Reading a nanobody interface with Cas2

The surface this nanobody covers on Cas2, a bacterial CRISPR-associated endoribonuclease, is a patch of beta strands rich in leucine, isoleucine and valine. It is bordered by a helix, an acidic loop and a proline-rich tail.

Target sequence: MAEKHWHLITYDVRDPKRLRKVARALEGYGTRIQYSVFRCRLDPRAMEKLHWELNKLMEAEDDLLVIPLCPGCAAKVPTHSSGDQSDWGQPPPTFQIL

Starting nanobody: QWQLVESGGGLVQAGGSLRLSCTASGFKYRILFMAWYRQTAGNEREWVAYIVGEGFTDYAKSVKGRFTISRDNAKNTVYLQMNSLKPEDTAVYYCATMRYRIKTGEYPMYWGQGTPVTVSS

Predicted complex (target, then binder):
């Protein structure tokens, strides 16, 4: 049985109408703790559903970040990079939504 | 074209304080996440602290209560105030940021070059 974990979800949405829709979708999964930051307790199924909803709402110019809050998960913040500074061999980003 | 530049490292006595800075420039996107990591010789980098959005923060257990991360969004700068320093805090400190574009699935991670901190006993 997949375990639920706390996540921070933060976003920067360029269009005001899309911004309201994104915030409303996130309200279905957790609680706003700052203007553009939600705290959500998600298992893999809920995460997949949220990713699908946000993908429908957001556009290419918008930004999203999902950060696991457990102590071990926070310590494994992604180090994968497409730049010259990517020689660290760390695990893939944990904000991946299936 | 983009840069993450750390500063503020140096030599300090145990019990002392240092303030690290990391300034981001040349990014064409709003930066949602900034973090500090540190690395001692022969070990993997360890997470120290992060700041998200407008000021949500968290800390590694080993530094909680002694270190404070903060940011100035107008300057794209993050700070790490390090108080009550111990010899085990000796490391090279790196700042990092990350961005994820939901439509492309790309998540580039950006690292600074690091600033060394030595805490003498």
């Amino acid at each position: 049985m997949a375990e639920k974990h706390w996540h921070l979800i933060t976003y920067d949405v360029r269009d005001p109408k899309r911004l309201r829709k994104v915030a409303r979708a996130l309200e279905g999964y957790g609680t706003r703790i700052q203007y553009s930051v939600f705290r959500c307790r998600l298992d893999p199924r809920a995460m997949e559903k949220l990713h699908w909803e946000l993908n429908k709402l957001m556009e290419a110019e918008d930004d999203l970040l999902v950060i696991p809050l457990c102590p071990g998960c926070a310590a494994k913040v992604p180090t994968h990079s497409s730049g010259d500074q990517s020689d660290w061999g760390q695990p893939p980003p944990t904000f991946q939504i299936l | 074209q983009w840069q993450l530049v750390e500063s503020g490292g140096g030599l300090v006595q145990a019990g002392g304080s240092l303030r690290l800075s990391c300034t981001a420039s040349g990014f064409k996107y709003r930066i949602l996440f900034m973090a500090w990591y540190r690395q001692t010789a022969g070990n993997e980098r360890e997470w120290v602290a992060y700041i998200v959005g407008e000021g949500f923060t968290d800390y590694a257990k080993s530094v909680k209560g002694r270190f404070t991360i903060s940011r100035d969004n107008a300057k794209n700068t993050v700070y790490l105030q390090m108080n009550s320093l111990k010899p085990e805090d000796t490391a090279v400190y790196y700042c990092a940021t990350m961005r994820y574009r939901i439509k492309t699935g790309e998540y580039p991670m950006y690292w600074g070059q690091g600033t060394p901190v030595t805490v003498s006993s």

Numbering is sequential along each chain, with no antibody scheme, and CDR1 to CDR3 are the binder's antigen-binding loops. Every structure here, and every gain, loss or tie, is computed rather than measured. Each mutant is made from and compared with the working design, the best so far.

The first mutant combines V52→D in CDR2 with Y110→W in CDR3. The starting nanobody cannot be placed reliably on Cas2, so its contacts are unknown. Predicted binding deteriorates versus the working design. The mutant's placement is also uncertain, leaving the cause open.

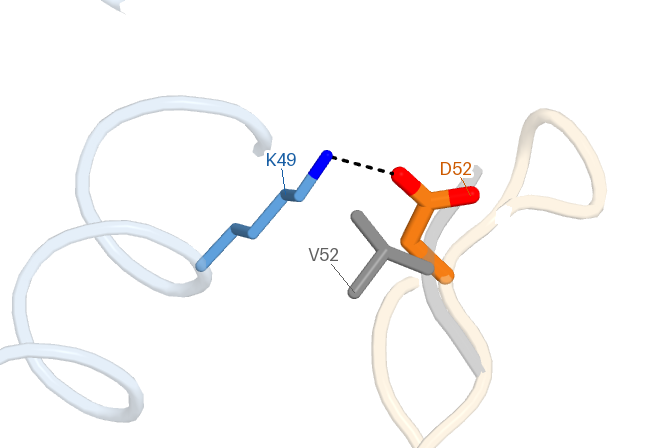
V52→D near target K49, with the earlier binder overlaid on the mutant's pose; old side chains are gray, new ones orange and target residues blue. These views use one predicted model apiece and draw its polar contacts as dashes; a bond that most other predictions lack is treated as absent in the text.

Next, F33→V removes a ring from CDR1 and I102→Y adds one to CDR3. If these mutations were made, binding would probably be compromised. There are no trustworthy contacts to explain why.

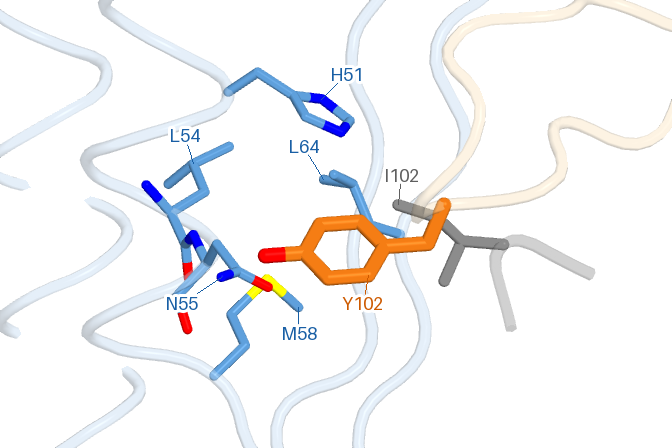
I102→Y with target H51, L54, N55, M58 and L64.

E54→H removes an acid from CDR2, while I102→V trims a carbon from that CDR3 side chain. Under this pair, predicted affinity goes down, again without a dependable structure to interpret.

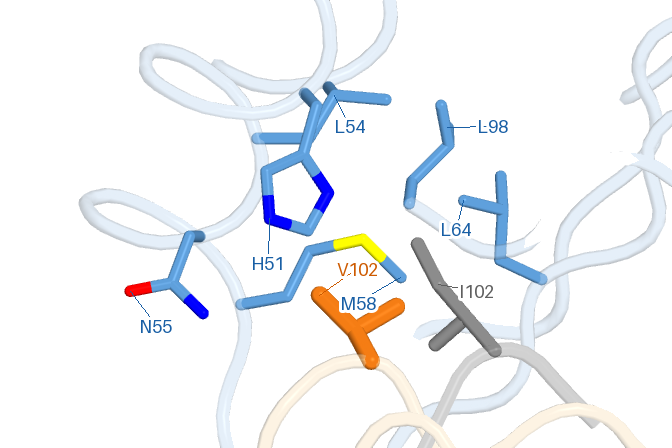
I102→V with target H51, L54, N55, M58 and L64.

In CDR2, E54→D shortens the acid and F56→Y adds a hydroxyl. For these conservative mutations, computed binding is lower. The pose remains unresolved.

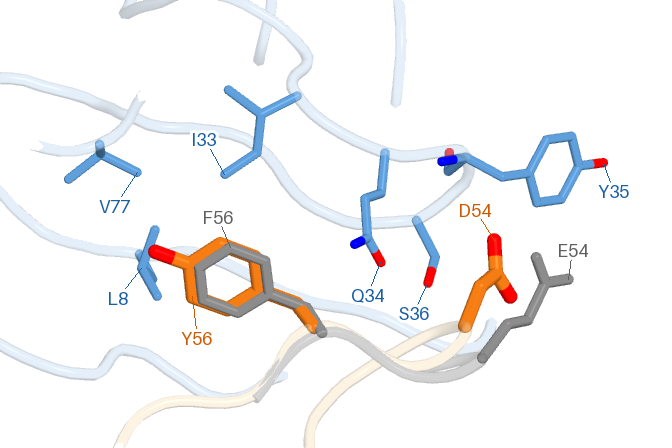
F56→Y and E54→D near target L8, I33, Q34 and Y35, with the earlier binder overlaid on the mutant's pose.

R30→K keeps a positive charge in CDR1, and R99→D reverses one in CDR3. The result is likely a poorer binder than the working design. An extra acid may suit the target's acidic loop badly, though no reliable pose supports that guess.

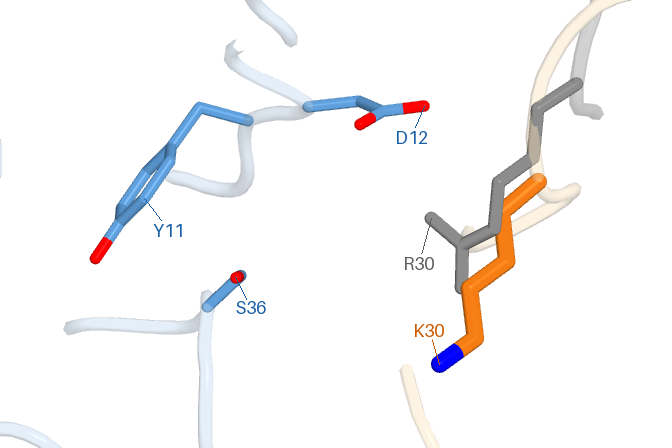
R30→K with target Y11, D12 and S36.

M98→A, still on the starting sequence, cuts a long side chain at the base of CDR3 to a methyl group. Adding it should make binding tighter, and this mutant becomes the working design. The nanobody now has a credible pose, with A98 just grazing target L65. Since alanine touches so little, the benefit probably comes from removing bulk that hinders the loops from settling.

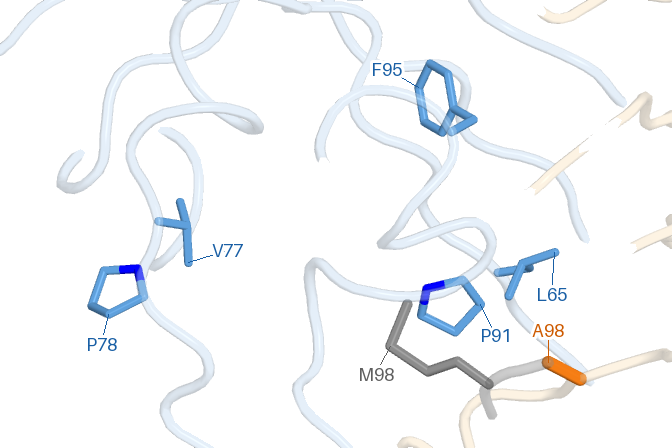
M98→A with target L65, V77, P91 and F95.

R101→L and Y107→W both alter CDR3. Binder R101 only brushes target A60, whereas Y107 rests against target L65, D87 and P91 and hydrogen-bonds to the V66 backbone. Predicted binding deteriorates sharply, and the pose becomes uncertain. Tryptophan may fit the tyrosine's site poorly, or the positive charge may be missed beside the acidic loop.

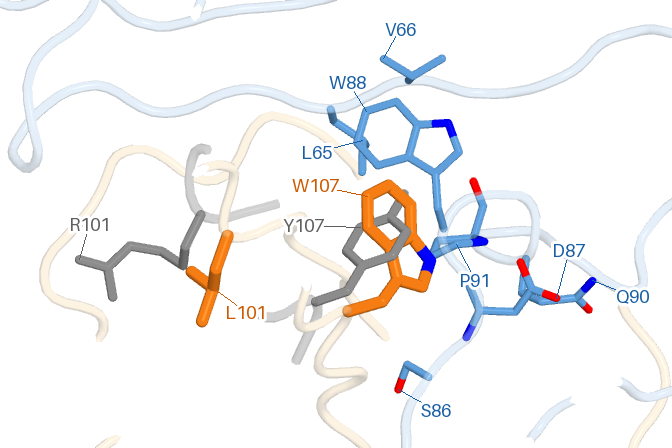
Y107→W and R101→L, overlaid on the earlier design's pose, with target L65, V66, D87 and P91.

R30→K returns with L32→M, also in CDR1. Binder R30 lies against target D12, and L32 sits among target T10, Y11, D63 and L64. If both were made, binding would probably be about unchanged, so the working design stays. In a shifted pose, K30 still meets D12, M32 trades T10 for D12, and binder Y29 leaves target D63. Each replacement keeps the original's general chemistry, which may explain the tolerance.

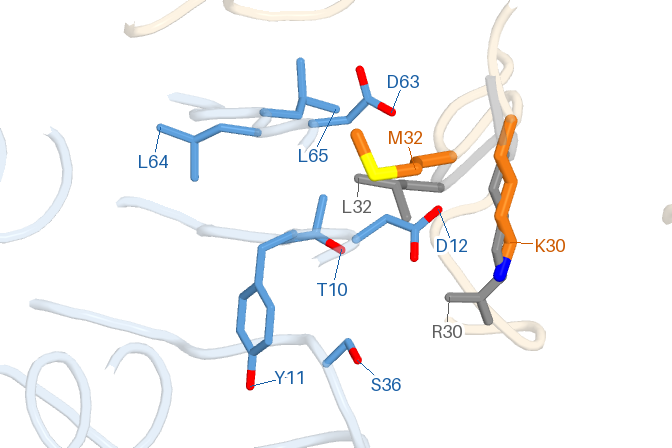
L32→M and R30→K with target T10, Y11, D12, D63 and L64.

F33→E and Y50→W change two binder aromatics. F33 contacts target L65, I67 and P92, and Y50, in CDR2, contacts target I67 and F95. Under these mutations, modelled affinity goes down steeply, with no convincing pose. Burying a carboxylate on this oily patch would be costly, and the larger ring may also crowd it.

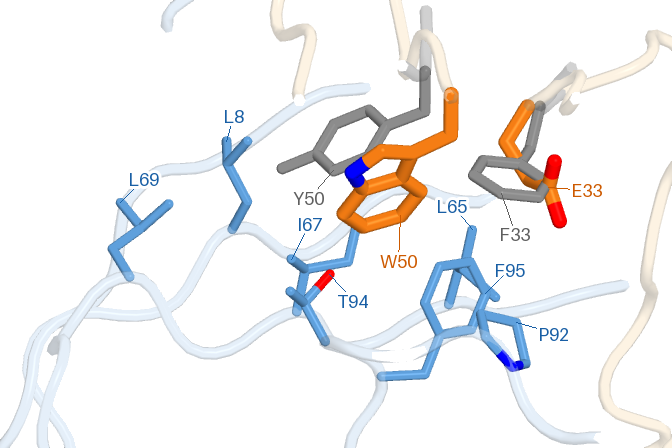
Y50→W and F33→E with target L65, I67, P92 and F95.

V52→W enlarges a side chain nestled among target L8, T10, V37 and I67. I102→K puts a charge on one lying against target H51, L54, N55, M58 and L64. For this pair, predicted binding is much lower. The new contacts cannot be assigned, but overfilling the first site and burying a charge in the second are both plausible causes.

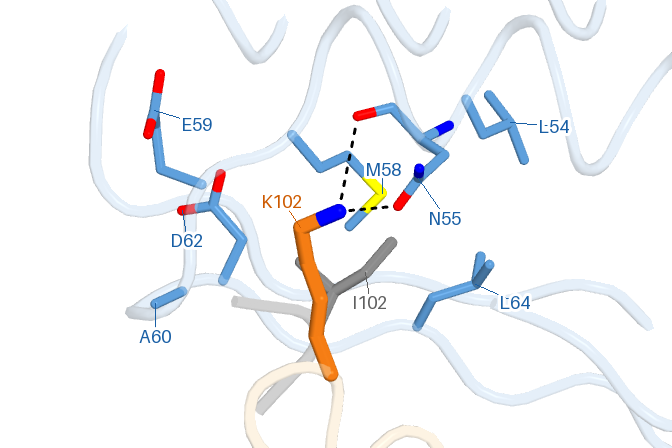
I102→K with target L54, N55, M58 and L64.

F56→Y now comes with Y100→N in CDR3. Binder F56 touches target L8 and I33. Y100 lies against target H51, L64 and W88, hydrogen-bonds to H51, and pairs backbone to backbone with L64. This mutant is predicted to be a poorer binder, and its placement is unclear. Asparagine could keep the backbone bond but probably cannot replace the ring's packing, and the hydroxyl at 56 may carry its own cost.

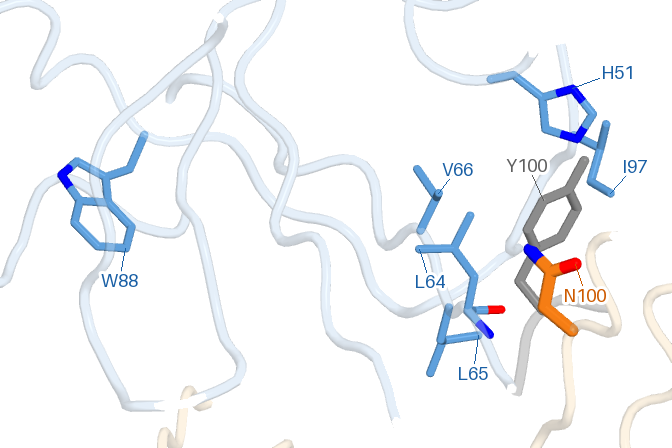
Y100→N with target H51, L64 and W88.

K103→W is a single mutation in CDR3. The lysine hydrogen-bonds to target N55 and to the backbones of N55 and M58, and lies along E59 and A60. Adding tryptophan here should make binding far weaker. No reliable pose emerges. A rigid, neutral indole probably cannot stand in for a flexible amine that reaches several oxygens at the end of a helix.

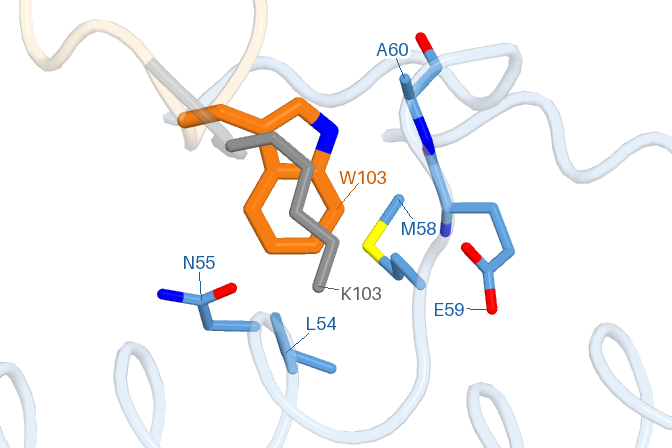
K103→W, overlaid on the earlier design's pose, with target N55, M58, E59 and A60.

L32→F puts a ring where leucine meets target T10, Y11, D63 and L64, and F56→D puts an acid where phenylalanine meets target L8 and I33. Computed binding deteriorates greatly versus the working design. Without a settled pose, crowding at 32 and lost hydrophobic contact at 56 remain inferences.

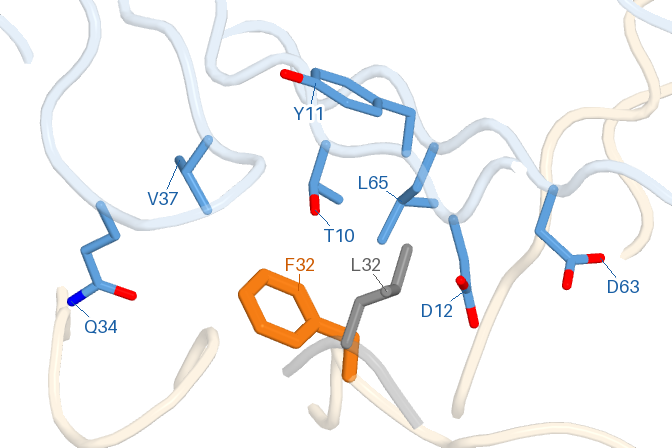
L32→F with target T10, Y11, D12, D63 and L65.

Y29→L replaces a CDR1 ring that leans on target D63, while Y50→F removes the hydroxyl from the ring beside target I67 and F95. If these were made, binding would probably be compromised. The mutant cannot be placed with confidence, and the old contacts do not say which mutation matters.

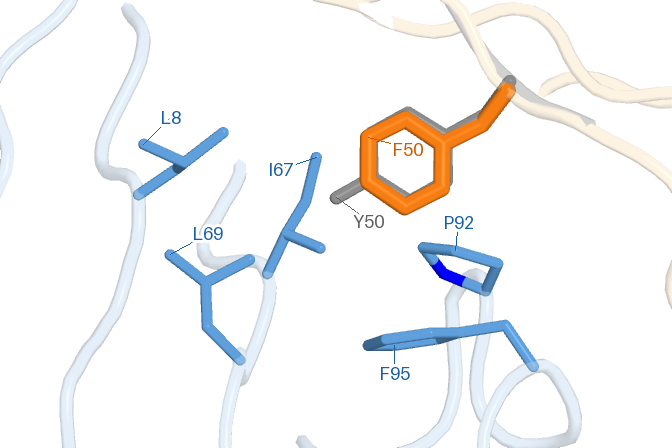
Y50→F, overlaid on the earlier design's pose, with target L8, I67 and F95.

Y29→N and L32→V shrink two CDR1 side chains that both touch target D63, with L32 also reaching T10, Y11 and L64. Under this pair, expected affinity goes down. The pose is doubtful, but valine may be too short for a site that accepts leucine or methionine.

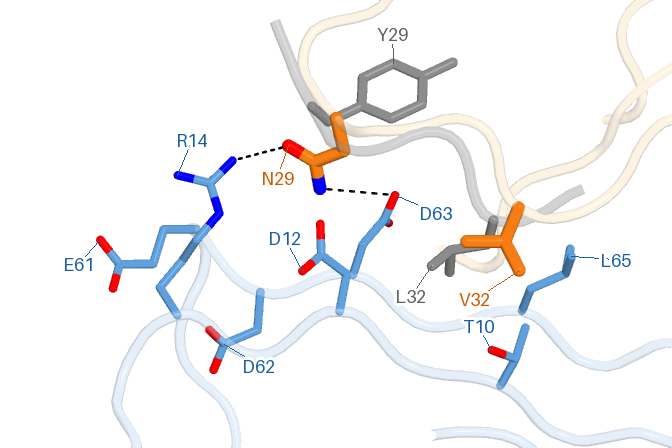
L32→V and Y29→N with target T10, D12, R14 and D63.

G55→S alters a CDR2 glycine that skims target Q34, and P108→R replaces a CDR3 proline with no lasting target contact. For this pair, predicted binding is much higher, and both mutations join the working design. The pose shifts, and the backbones of binder S55 and V52 hydrogen-bond to target Q34. R108 has no consistent partner at this stage, while binder Y29, Y100 and Y107 lose their packing against target D63, W88 and L65, respectively. Serine may steady the CDR2 turn, or losing proline may let CDR3 adjust; the two effects cannot be separated.

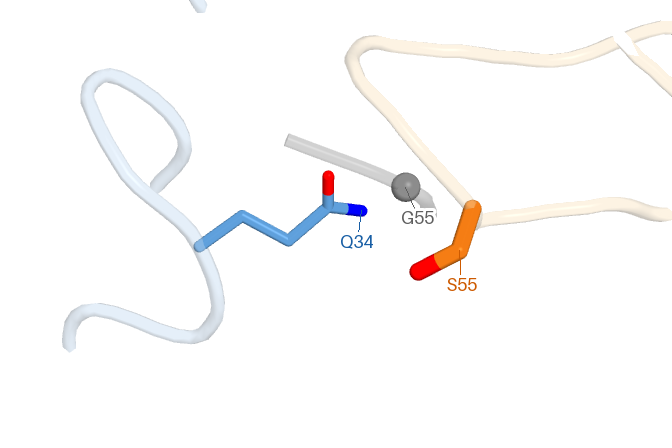
G55→S with target Q34.

Y29→G removes a ring that now only brushes target R14 and D63, and F33→L replaces one resting on target L65 and I67. This mutant is predicted to be a better binder than the working design, and both mutations are kept. L33 contacts target I67 and F95 as the pose shifts again. Binder R30 gains a hydrogen bond to the backbone of target Y11, another from its own backbone to D12, and contact with Y35. Binder F56 leaves target I33, and K103 loses its bond to the target M58 backbone. The smaller side chains may together let CDR1 seat more closely.

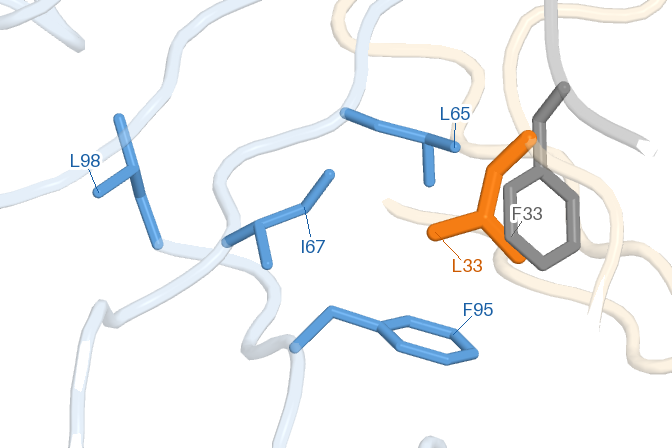
F33→L with target L65, I67, F95 and L98.

The best design overall carries Y29→G, F33→L, G55→S, M98→A and P108→R, and its predicted binding is far better than the start's.

Final nanobody: QWQLVESGGGLVQAGGSLRLSCTASGFKGRILLMAWYRQTAGNEREWVAYIVGESFTDYAKSVKGRFTISRDNAKNTVYLQMNSLKPEDTAVYYCATARYRIKTGEYRMYWGQGTPVTVSS

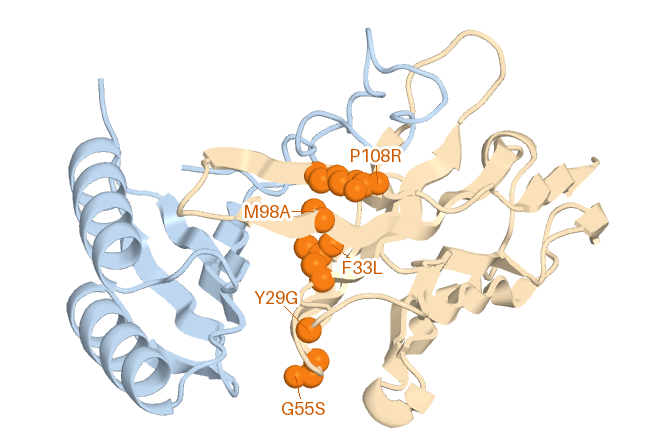
The final complex, with Cas2 pale blue, the nanobody pale orange and side chains that differ from the start as orange spheres.

The predictions favor a binder that covers the target's strands, around L8, T10, L65 and I67, with uncharged side chains of well-matched size: leucine or methionine at 32, leucine at 33, tyrosine at 50, valine at 52 and phenylalanine at 56. Along the target's helix they favor an aromatic binder Y100, a hydrophobic I102 and a hydrogen-bonding K103, with Y107 against the tail. Polar contacts complete the final model: the CDR2 backbone bonds to target Q34, binder R30 engages target Y11 and D12, and binder R99 and R101 form salt bridges with target D63.

The predictions also favor alanine at 98, serine at 55 together with arginine at 108, and glycine at 29 together with leucine at 33. They disfavor mutants that put charges at 33, 52, 56 or 102, add bulkier rings at 32, 50, 52, 103 or 107, or remove the arginines at 99 and 101. Only positions 98 and 103 are tested alone, so the other preferences are inferences from paired mutations and modelled contacts.